Scientist: The target is a DUF695 domain-containing protein from Bacteroidota: MNQEKYAVDIDNTTQVYEFVSVGSKGAIQKLVQYTPLDENREFFNLGFGDKDPVSGKLNDLTVTNNGDTQKILATVADTVLHFTARYPDVWVFATGSTPARTRLYRMGITNHLNEIENKFEVLGLTNDGWQSFETGINYEAFLVKRKS

The starting antibody Fv, numbered sequentially along each chain, is: VH: EVQLVESGAEVKKPGASVKVSCKASGYGFLLYIIHWVRQAPGQRLEWMGWIYPISDRTKYSQKFQDRVTITRDTSASTAYMELSSLRSEDTAIYYCARQRPKIKRKGGSESDWNIIYWGQGTLVTVSS VL: QSALTQPASVSGSPGQSITISCTGTSSDVENLKYVSWFQQHPGKAPKLMLYDVSKRASGVSSRFSGSKSGNTASLTISGLQAEDEADYYCSSFDSNNEWVFGGGTKLTVL

Backbone model:
């Protein structure tokens, strides 16, 4: 009910997640991609956005206005749960390509914070460095990792 | 093993620019600050600036801010320092150094994570 | 415009203890709570010996210890050995996150 989310197609590596957003602008193909940020694969980037219908590549430069923001955020959060269950010792890094996308991630974390903090350590990046996530603070980026 | 491997020695004329690279391995490149520090022959260590690769933020020493540019290539785990308008007094060994960033946790405990690893240094000689 | 002041040189005999001081201005260096100490042999990169005032880096002998009182940090080397002969630098990070170095101290083992 308050956890409504889209059905997600998952690739063989559990790193690529696809779903279709359905709303006021019709059907929009969405993509969540986890890509390594270091040679030891200790850090992964969470990429989220629209799937280009011709190239199949991620477009993370726009915010979809399909009227389904909470459903999308719940779906993306579910991919984090799924990915980190397969790869429990990694950090997931998320930042928006725009300030609007960064605020979207903050909103998603804030809306589900009690649930997230049971399973994850959540850090936010400020001008003074990384700190534990607190509601009401603007962050430039986020890191999450499953608690041992 | 944490390693910072810098590019080879360079000889430059006054007025030229130099770009030194620092290739990182053995750790998560994006999450650690890279400093650039130089040491002229027989002189003290002199901080030039830092980059935080995850955000691409930089900070420059007031002395160097008009001539130094620090950049990174995240896909290559490499930081760069470029110094322009070279003078003979810029002859020095240029080091990169990695620092763990401060992490402030709930409950007020601050990280005491000032563990610093140095590159081998790059000699830049500026002569006519 | 922060500065850390070190003596230019100190000396000691094998087996003795010596202390190198590092003094900052009280307003610029946050009472030295993030002091690090580096050893530099000629022609080599600096090597981290101590961080956060008193914590030893991995592989550093317990002969090296650190402390602070007020605006002065100290590096103490006990059981002085010939290989301890080097330059020693203190450093800290000021309130603007700028890395501040002392002028260095040449340790001579006689």
């Amino acid at each position: 009910m308050n956890q409504e989310k889209y059905a997600v197609d998952i690739d063989n590596t559990t790193q690529v997640y696809e779903f279709v957003s359905v709303g006021s602008k019709g059907a929009i193909q969405k993509l969540v991609q986890y890509t390594p940020l270091d040679e030891n694969r200790e850090f992964f980037n969470l990429g989220f956005g629209d799937k280009d219908p011709v190239s199949g590549k991620l477009n993370d430069l726009t915010v979809t206005n399909n009227g389904d923001t909470q459903k999308i955020l719940a779906t993306v959060a579910d991919t984090v749960l799924h990915f980190t269950a397969r790869y429990p010792d990694v950090w997931v890094f998320a930042t928006g390509s725009t300030p609007a996308r960064t605020r979207l991630y903050r909103m998603g974390i804030t809306n589900h914070l009690n649930e997230i903090e049971n399973k994850f350590e959540v850090l936010g990046l400020t001008n003074d460095g990384w700190q534990s996530f607190e509601t009401g603070i603007n962050y430039e980026a986020f890191l999450v990792k499953r608690k041992s | 093993e944490v390693q910072l491997v810098e590019s080879g020695a360079e000889v430059k004329k006054p007025g030229a620019s130099v770009k030194v690279s620092c290739k990182a391995s053995g750790y998560g490149f994006l999450l650690y600050i890279i400093h650039w520090v130089r040491q002229a022959p027989g002189q003290r260590l002199e901080w030039m600036g830092w980059i935080y690769p995850i955000s691409d933020r930089t900070k420059y020493s007031q002395k160097f801010q008009d001539r130094v540019t620090i950049t990174r290539d995240t896909s290559a785990s490499t930081a760069y320092m470029e110094l322009s308008s070279l003078r003979s007094e810029d002859t020095a060994i240029y080091y990169c150094a990695r620092q763990r960033p401060k992490i402030k946790r709930k409950g007020g405990s601050e990280s005491d994570w000032n563990i610093i690893y140095w590159g081998q240094g790059t000699l830049v000689t500026v002569s006519s | 415009q922060s500065a850390l002041t070190q003596p230019a040189s100190v000396s000691g005999s094998p087996g003795q203890s010596i202390t190198i001081s590092c003094t900052g201005t009280s307003s610029d260096v946050e009472n030295l709570k993030y002091v690090s100490w580096f050893q530099q042999h000629p022609g080599k990169a600096p090597k981290l010996m101590l961080y956060d005032v008193s914590k030893r880096a991995s592989g550093v002998s317990s002969r090296f210890s650190g402390s602070k009182s007020g605006n002065t940090a100290s590096l103490t080397i006990s059981g002085l050995q010939a290989e301890d002969e080097a330059d020693y630098y203190c450093s800290s990070f000021d309130s603007n996150n700028e890395w501040v170095f002392g002028g260095g101290t040449k340790l001579t083992v006689l």

How does it sit?

Colleague: Mostly against the target's strands. VH Leu30, Leu31, Tyr52 and Ile54 cover a hydrophobic patch: target Leu37, Phe43, Phe93, Leu125, Trp130 and Leu143. CDR-H3 pairs with the target's backbone and reaches two glutamates. All structures and binding effects here, however plausible, are predictions, not measurements.

Scientist: VH Ile103 rests against target Trp130, and VH Lys106 salt-bridges target Glu117. What's the verdict on VH p.Ile103Phe + p.Lys106Ala?

Colleague: Unfavorable: weaker predicted binding. No reliable pose emerges, so crowding and a lost salt bridge are only possible causes.

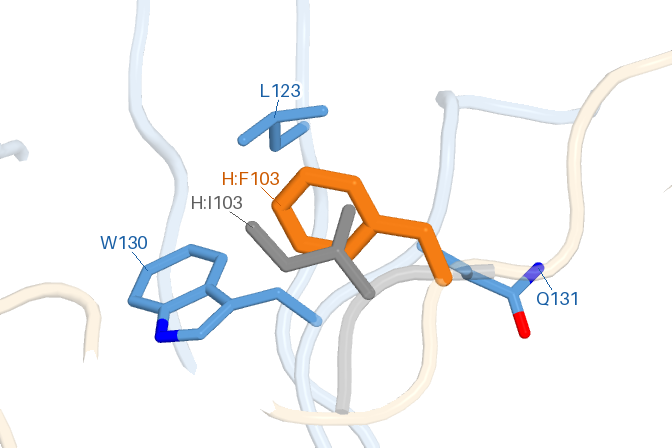
VH p.Ile103Phe near target Leu123 and Trp130, with the old side chain gray, the new orange and target residues blue. Dashes in these pictures mark polar contacts in a single prediction; the description keeps to bonds found in a majority of the models.

Scientist: VH Lys104 pairs backbones with target Trp130 and Ser132 and touches Gln131. Is VH p.Lys104Arg worth pursuing?

Colleague: Yes, predicted binding improves, making this the parent. Arginine keeps the pairing and hydrogen-bonds to Gln131, which may help. VH Lys102 gains a backbone bond to Trp130, while VH Arg57 loses its bonds to the target's backbone.

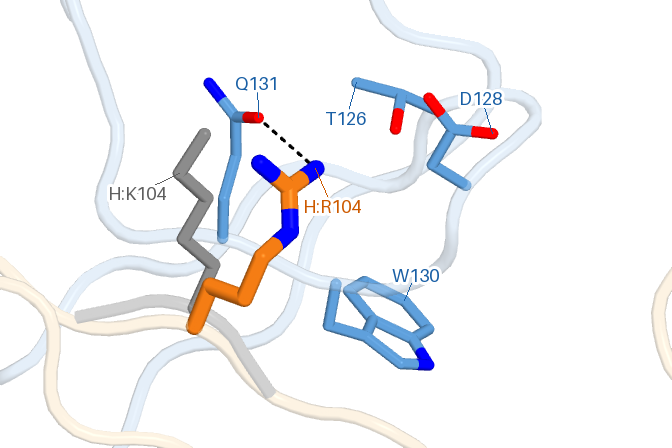
VH p.Lys104Arg near target Trp130 and Gln131.

Scientist: VH Leu31 contacts target Phe43, Trp130 and Leu143; VH Ser55 has no steady partner. Does VH p.Leu31Phe + p.Ser55Asn beat the parent?

Colleague: Yes, it's the better predicted binder, and both mutations carry forward. Phenylalanine meets target Leu37, Phe43, Phe93 and Leu143; asparagine meets Leu125. The ring probably fills the patch better, though either mutation could be responsible.

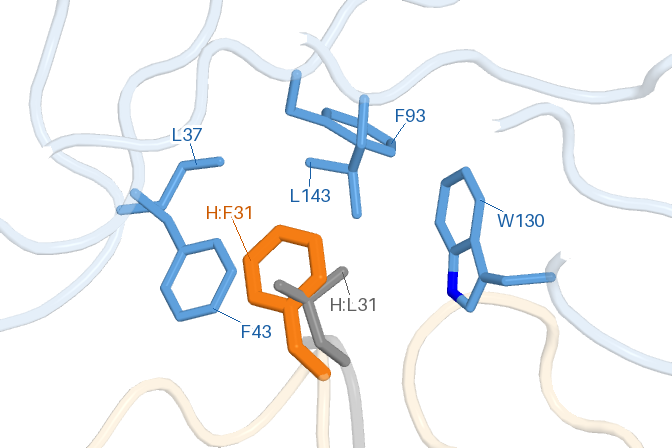
VH p.Leu31Phe near target Leu37, Phe43, Phe93 and Leu143.

Scientist: VH Gly28 grazes target Asp38 and Phe43, and VH Ile54 contacts target Phe93. What's the verdict on VH p.Gly28Arg + p.Ile54Leu?

Colleague: Unfavorable: much weaker predicted binding. Leucine keeps Phe93 and adds target Leu125, but arginine finds no stable partner, and VH Gly26 loses hydrogen bonds to target Glu39 and Asn40. Arginine's bulk may displace the loop.

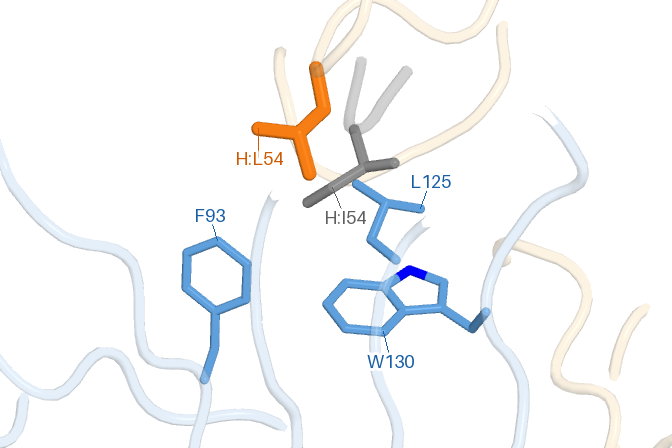
VH p.Ile54Leu near target Phe93 and Leu125.

Scientist: VH Tyr27 skims target Asp38 and Asn40. Is VH p.Tyr27Ser worth pursuing?

Colleague: No, it's predicted to bind worse. Serine hydrogen-bonds to target Glu42, and packing against target Trp130 passes from VH Tyr52 to VH Ile54. Perhaps the lost ring supports the loop's shape.

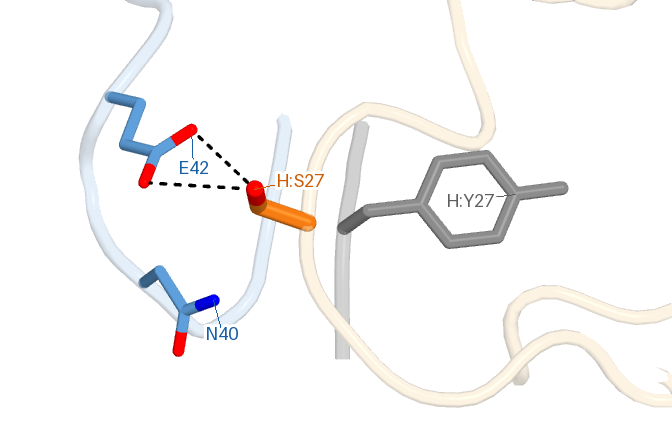
VH p.Tyr27Ser near target Asn40 and Glu42.

Scientist: VH Phe31 sits in the hydrophobic patch, and VH Arg104 pairs with the target's strand. Does VH p.Phe31Tyr + p.Arg104Gly beat the parent?

Colleague: No, it's a far poorer predicted binder. The pose shifts: tyrosine hydrogen-bonds to target Asn45 but leaves Phe43 and Leu143, and glycine loses the pairing. Both a hydroxyl among nonpolar groups and a floppier backbone could hurt.

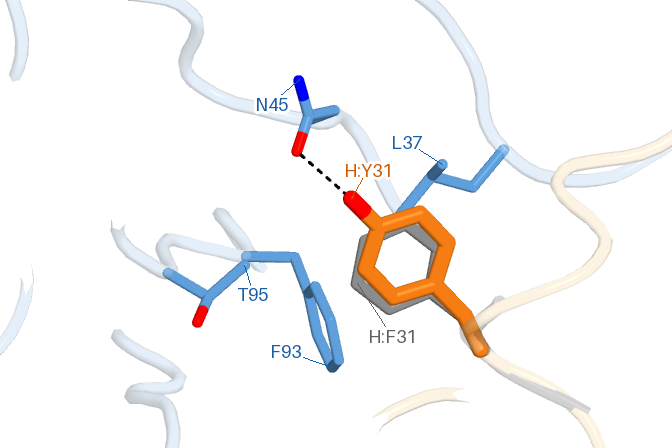
VH p.Phe31Tyr near target Leu37, Asn45 and Phe93, with the parent overlaid on the new pose.

Scientist: VH Tyr32 brushes target Phe43, while VH Tyr52 touches and hydrogen-bonds to target Trp130. What's the verdict on VH p.Tyr32Leu + p.Tyr52Phe?

Colleague: Unfavorable: much weaker modelled binding. Leucine makes no lasting contact, and phenylalanine trades Trp130 for target Leu125. Losing the hydrogen-bonding hydroxyl is a plausible cause, though it isn't isolated.

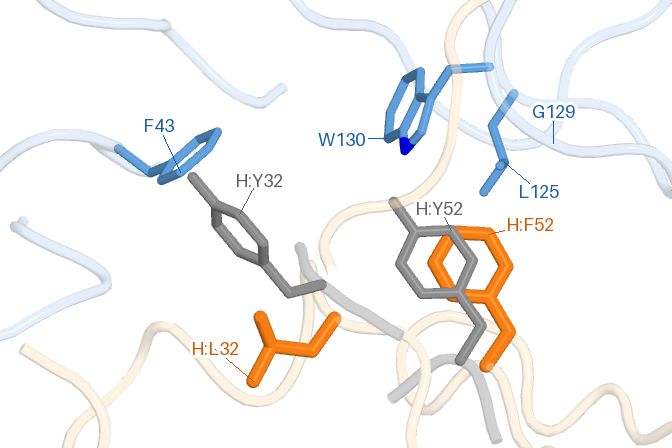
VH p.Tyr32Leu + p.Tyr52Phe near target Phe43, Leu125 and Trp130.

Scientist: VH Gly28 still grazes target Asp38 and Phe43, with VH Ile54 on target Phe93. Is VH p.Gly28Ala + p.Ile54Leu worth pursuing?

Colleague: Yes, it's predicted to bind better and becomes the parent. Alanine nestles against Asp38 and Phe43, while leucine keeps Phe93. The arginine mutant shares this leucine, so position 28 separates their outcomes, probably because a methyl fits where a long, charged chain doesn't. Leucine's own contribution is unknown.

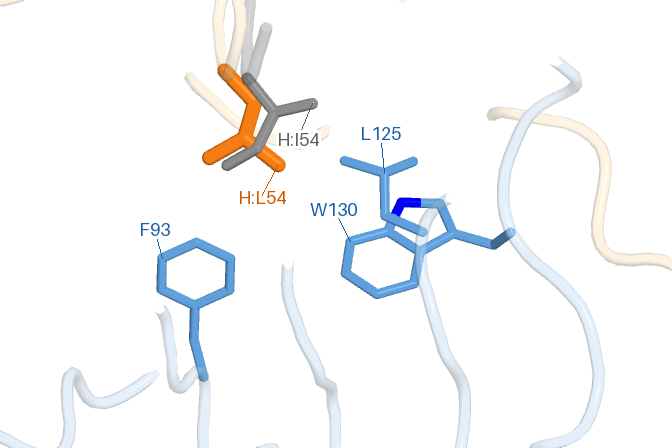
VH p.Ile54Leu near target Phe93, Leu125 and Trp130.

Scientist: VH Ile115 has no steady target contact. Does VH p.Ile115Lys beat the parent?

Colleague: No, they're predicted to be on par, so the parent stays. Lysine doesn't engage the target either.

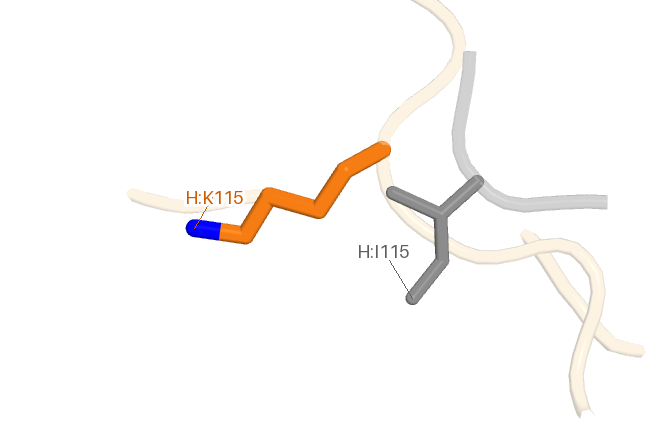
VH p.Ile115Lys, with no target residue close enough to draw.

Scientist: Neither VH Ile33 nor VL Glu30 holds the target. What's the verdict on VH p.Ile33Tyr + VL p.Glu30Lys?

Colleague: Indifferent: no real predicted change, so neither is kept. Tyrosine just brushes target Gly129, apparently too lightly to matter, and lysine finds no partner.

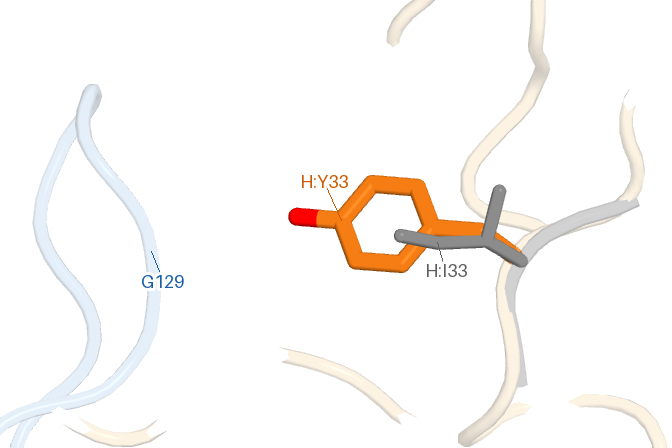
VH p.Ile33Tyr near target Gly129.

Scientist: VH Arg57 touches target Asn127 and hydrogen-bonds to its backbone; VH Arg104 pairs with the strand and touches target Gln131. Is VH p.Arg57His + p.Arg104Leu worth pursuing?

Colleague: No, expected binding is worse. Leucine preserves position 104's contacts, but histidine scarcely reaches Asn127. That suggests the shorter side chain at 57 is costly, though lost charge at either position could contribute.

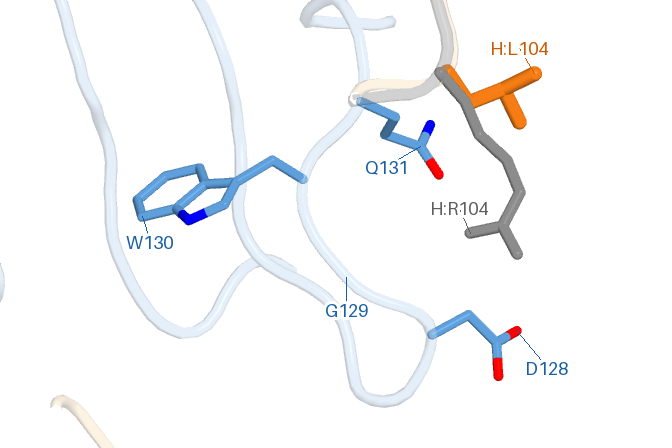
VH p.Arg104Leu near target Trp130 and Gln131.

Scientist: VH Ile33 and Gly108 lack stable target contacts. Does VH p.Ile33Tyr + p.Gly108Arg beat the parent?

Colleague: No, predicted binding is similar, and the parent stays. Tyrosine remains unengaged, while arginine salt-bridges target Glu121. The cost of shedding water and ordering a long side chain may cancel that attraction.

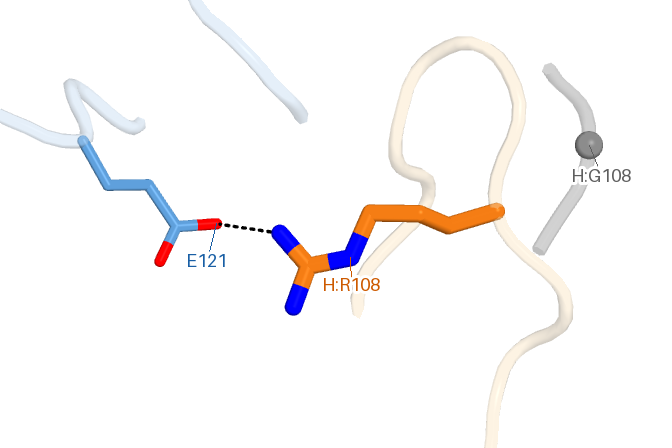
VH p.Gly108Arg near target Glu121, with the parent overlaid on the new pose.

Scientist: VH Tyr52 and Arg57 hydrogen-bond to target Trp130 and Asn127, respectively. What's the verdict on VH p.Tyr52Trp + p.Arg57Tyr?

Colleague: Unfavorable: weaker computed binding. Tryptophan lies against target Leu125, Gly129 and Trp130, and the new tyrosine hydrogen-bonds to target Glu140. These gains seemingly don't repay the loss of the original bonds.

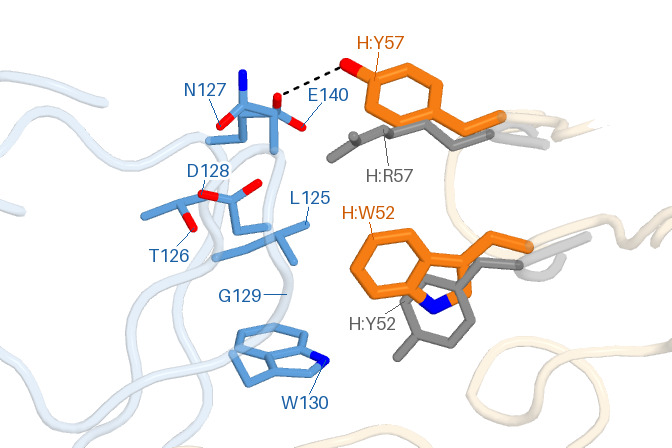
VH p.Tyr52Trp + p.Arg57Tyr near target Leu125, Asn127, Trp130 and Glu140.

Scientist: VL Asn31 has no steady target partner. Is VL p.Asn31Asp worth pursuing?

Colleague: Not for binding; the prediction is essentially unchanged, so it isn't kept. Aspartate is probably too distant for its charge to matter.

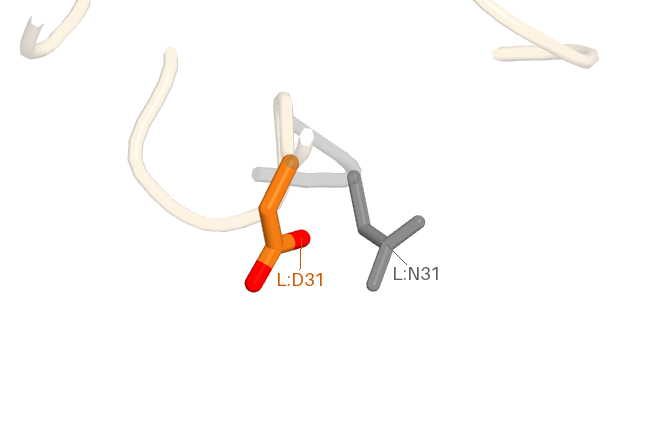
VL p.Asn31Asp, with no target residue close enough to draw.

Scientist: VH Phe31 contacts target Leu37, Phe43, Phe93 and Leu143. Does VH p.Phe31Lys beat the parent?

Colleague: No, it's a far poorer predicted binder. Lysine retains only Phe43, and VH Gly26 loses its bond to target Asn40. A flexible, charged chain likely suits this greasy patch badly.

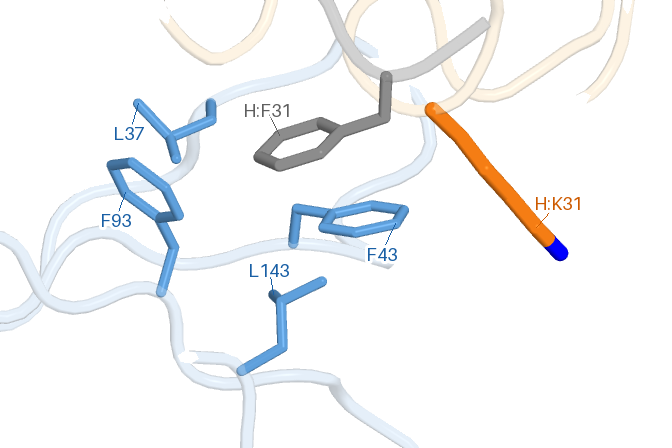
VH p.Phe31Lys near target Leu37, Phe43, Phe93 and Leu143.

Scientist: Which design is best overall?

Colleague: VH p.Gly28Ala + p.Leu31Phe + p.Ile54Leu + p.Ser55Asn + p.Lys104Arg, with VL unchanged. Its interface is confidently modelled, and predicted binding is far better than at the start: VH: EVQLVESGAEVKKPGASVKVSCKASGYAFLFYIIHWVRQAPGQRLEWMGWIYPLNDRTKYSQKFQDRVTITRDTSASTAYMELSSLRSEDTAIYYCARQRPKIRRKGGSESDWNIIYWGQGTLVTVSS VL: QSALTQPASVSGSPGQSITISCTGTSSDVENLKYVSWFQQHPGKAPKLMLYDVSKRASGVSSRFSGSKSGNTASLTISGLQAEDEADYYCSSFDSNNEWVFGGGTKLTVL

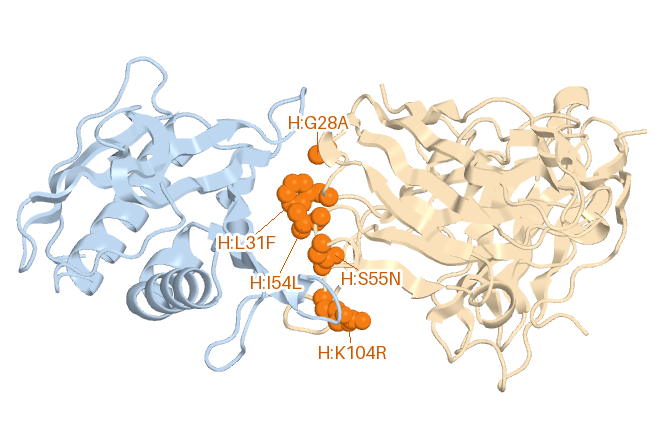
The final complex, with the target pale blue, the binder pale orange and mutated side chains as orange spheres.

Scientist: What does this target want from a binder?

Colleague: The predictions favor nonpolar cover for its hydrophobic patch: phenylalanine at VH 31, a small side chain at VH 28 and an aliphatic one at VH 54. Around these, VH Gly26, Tyr52, Asn55 and Arg57 hydrogen-bond to target Asn40, Trp130, Glu140 and Asn127, respectively.

In CDR-H3, they favor VH Ile103 against target Leu123 and Trp130, VH Arg104 pairing backbones with target Trp130 and Ser132, and positive charges at VH 105 and 106 facing target Glu121 and Glu117.

They disfavor lysine at VH 31, arginine at VH 28 and serine at VH 27. Paired mutations also caution against tyrosine at VH 31, glycine at VH 104 and replacing VH Tyr52 or Arg57. Mutations at positions without target contacts bring no predicted gain, even with a new salt bridge.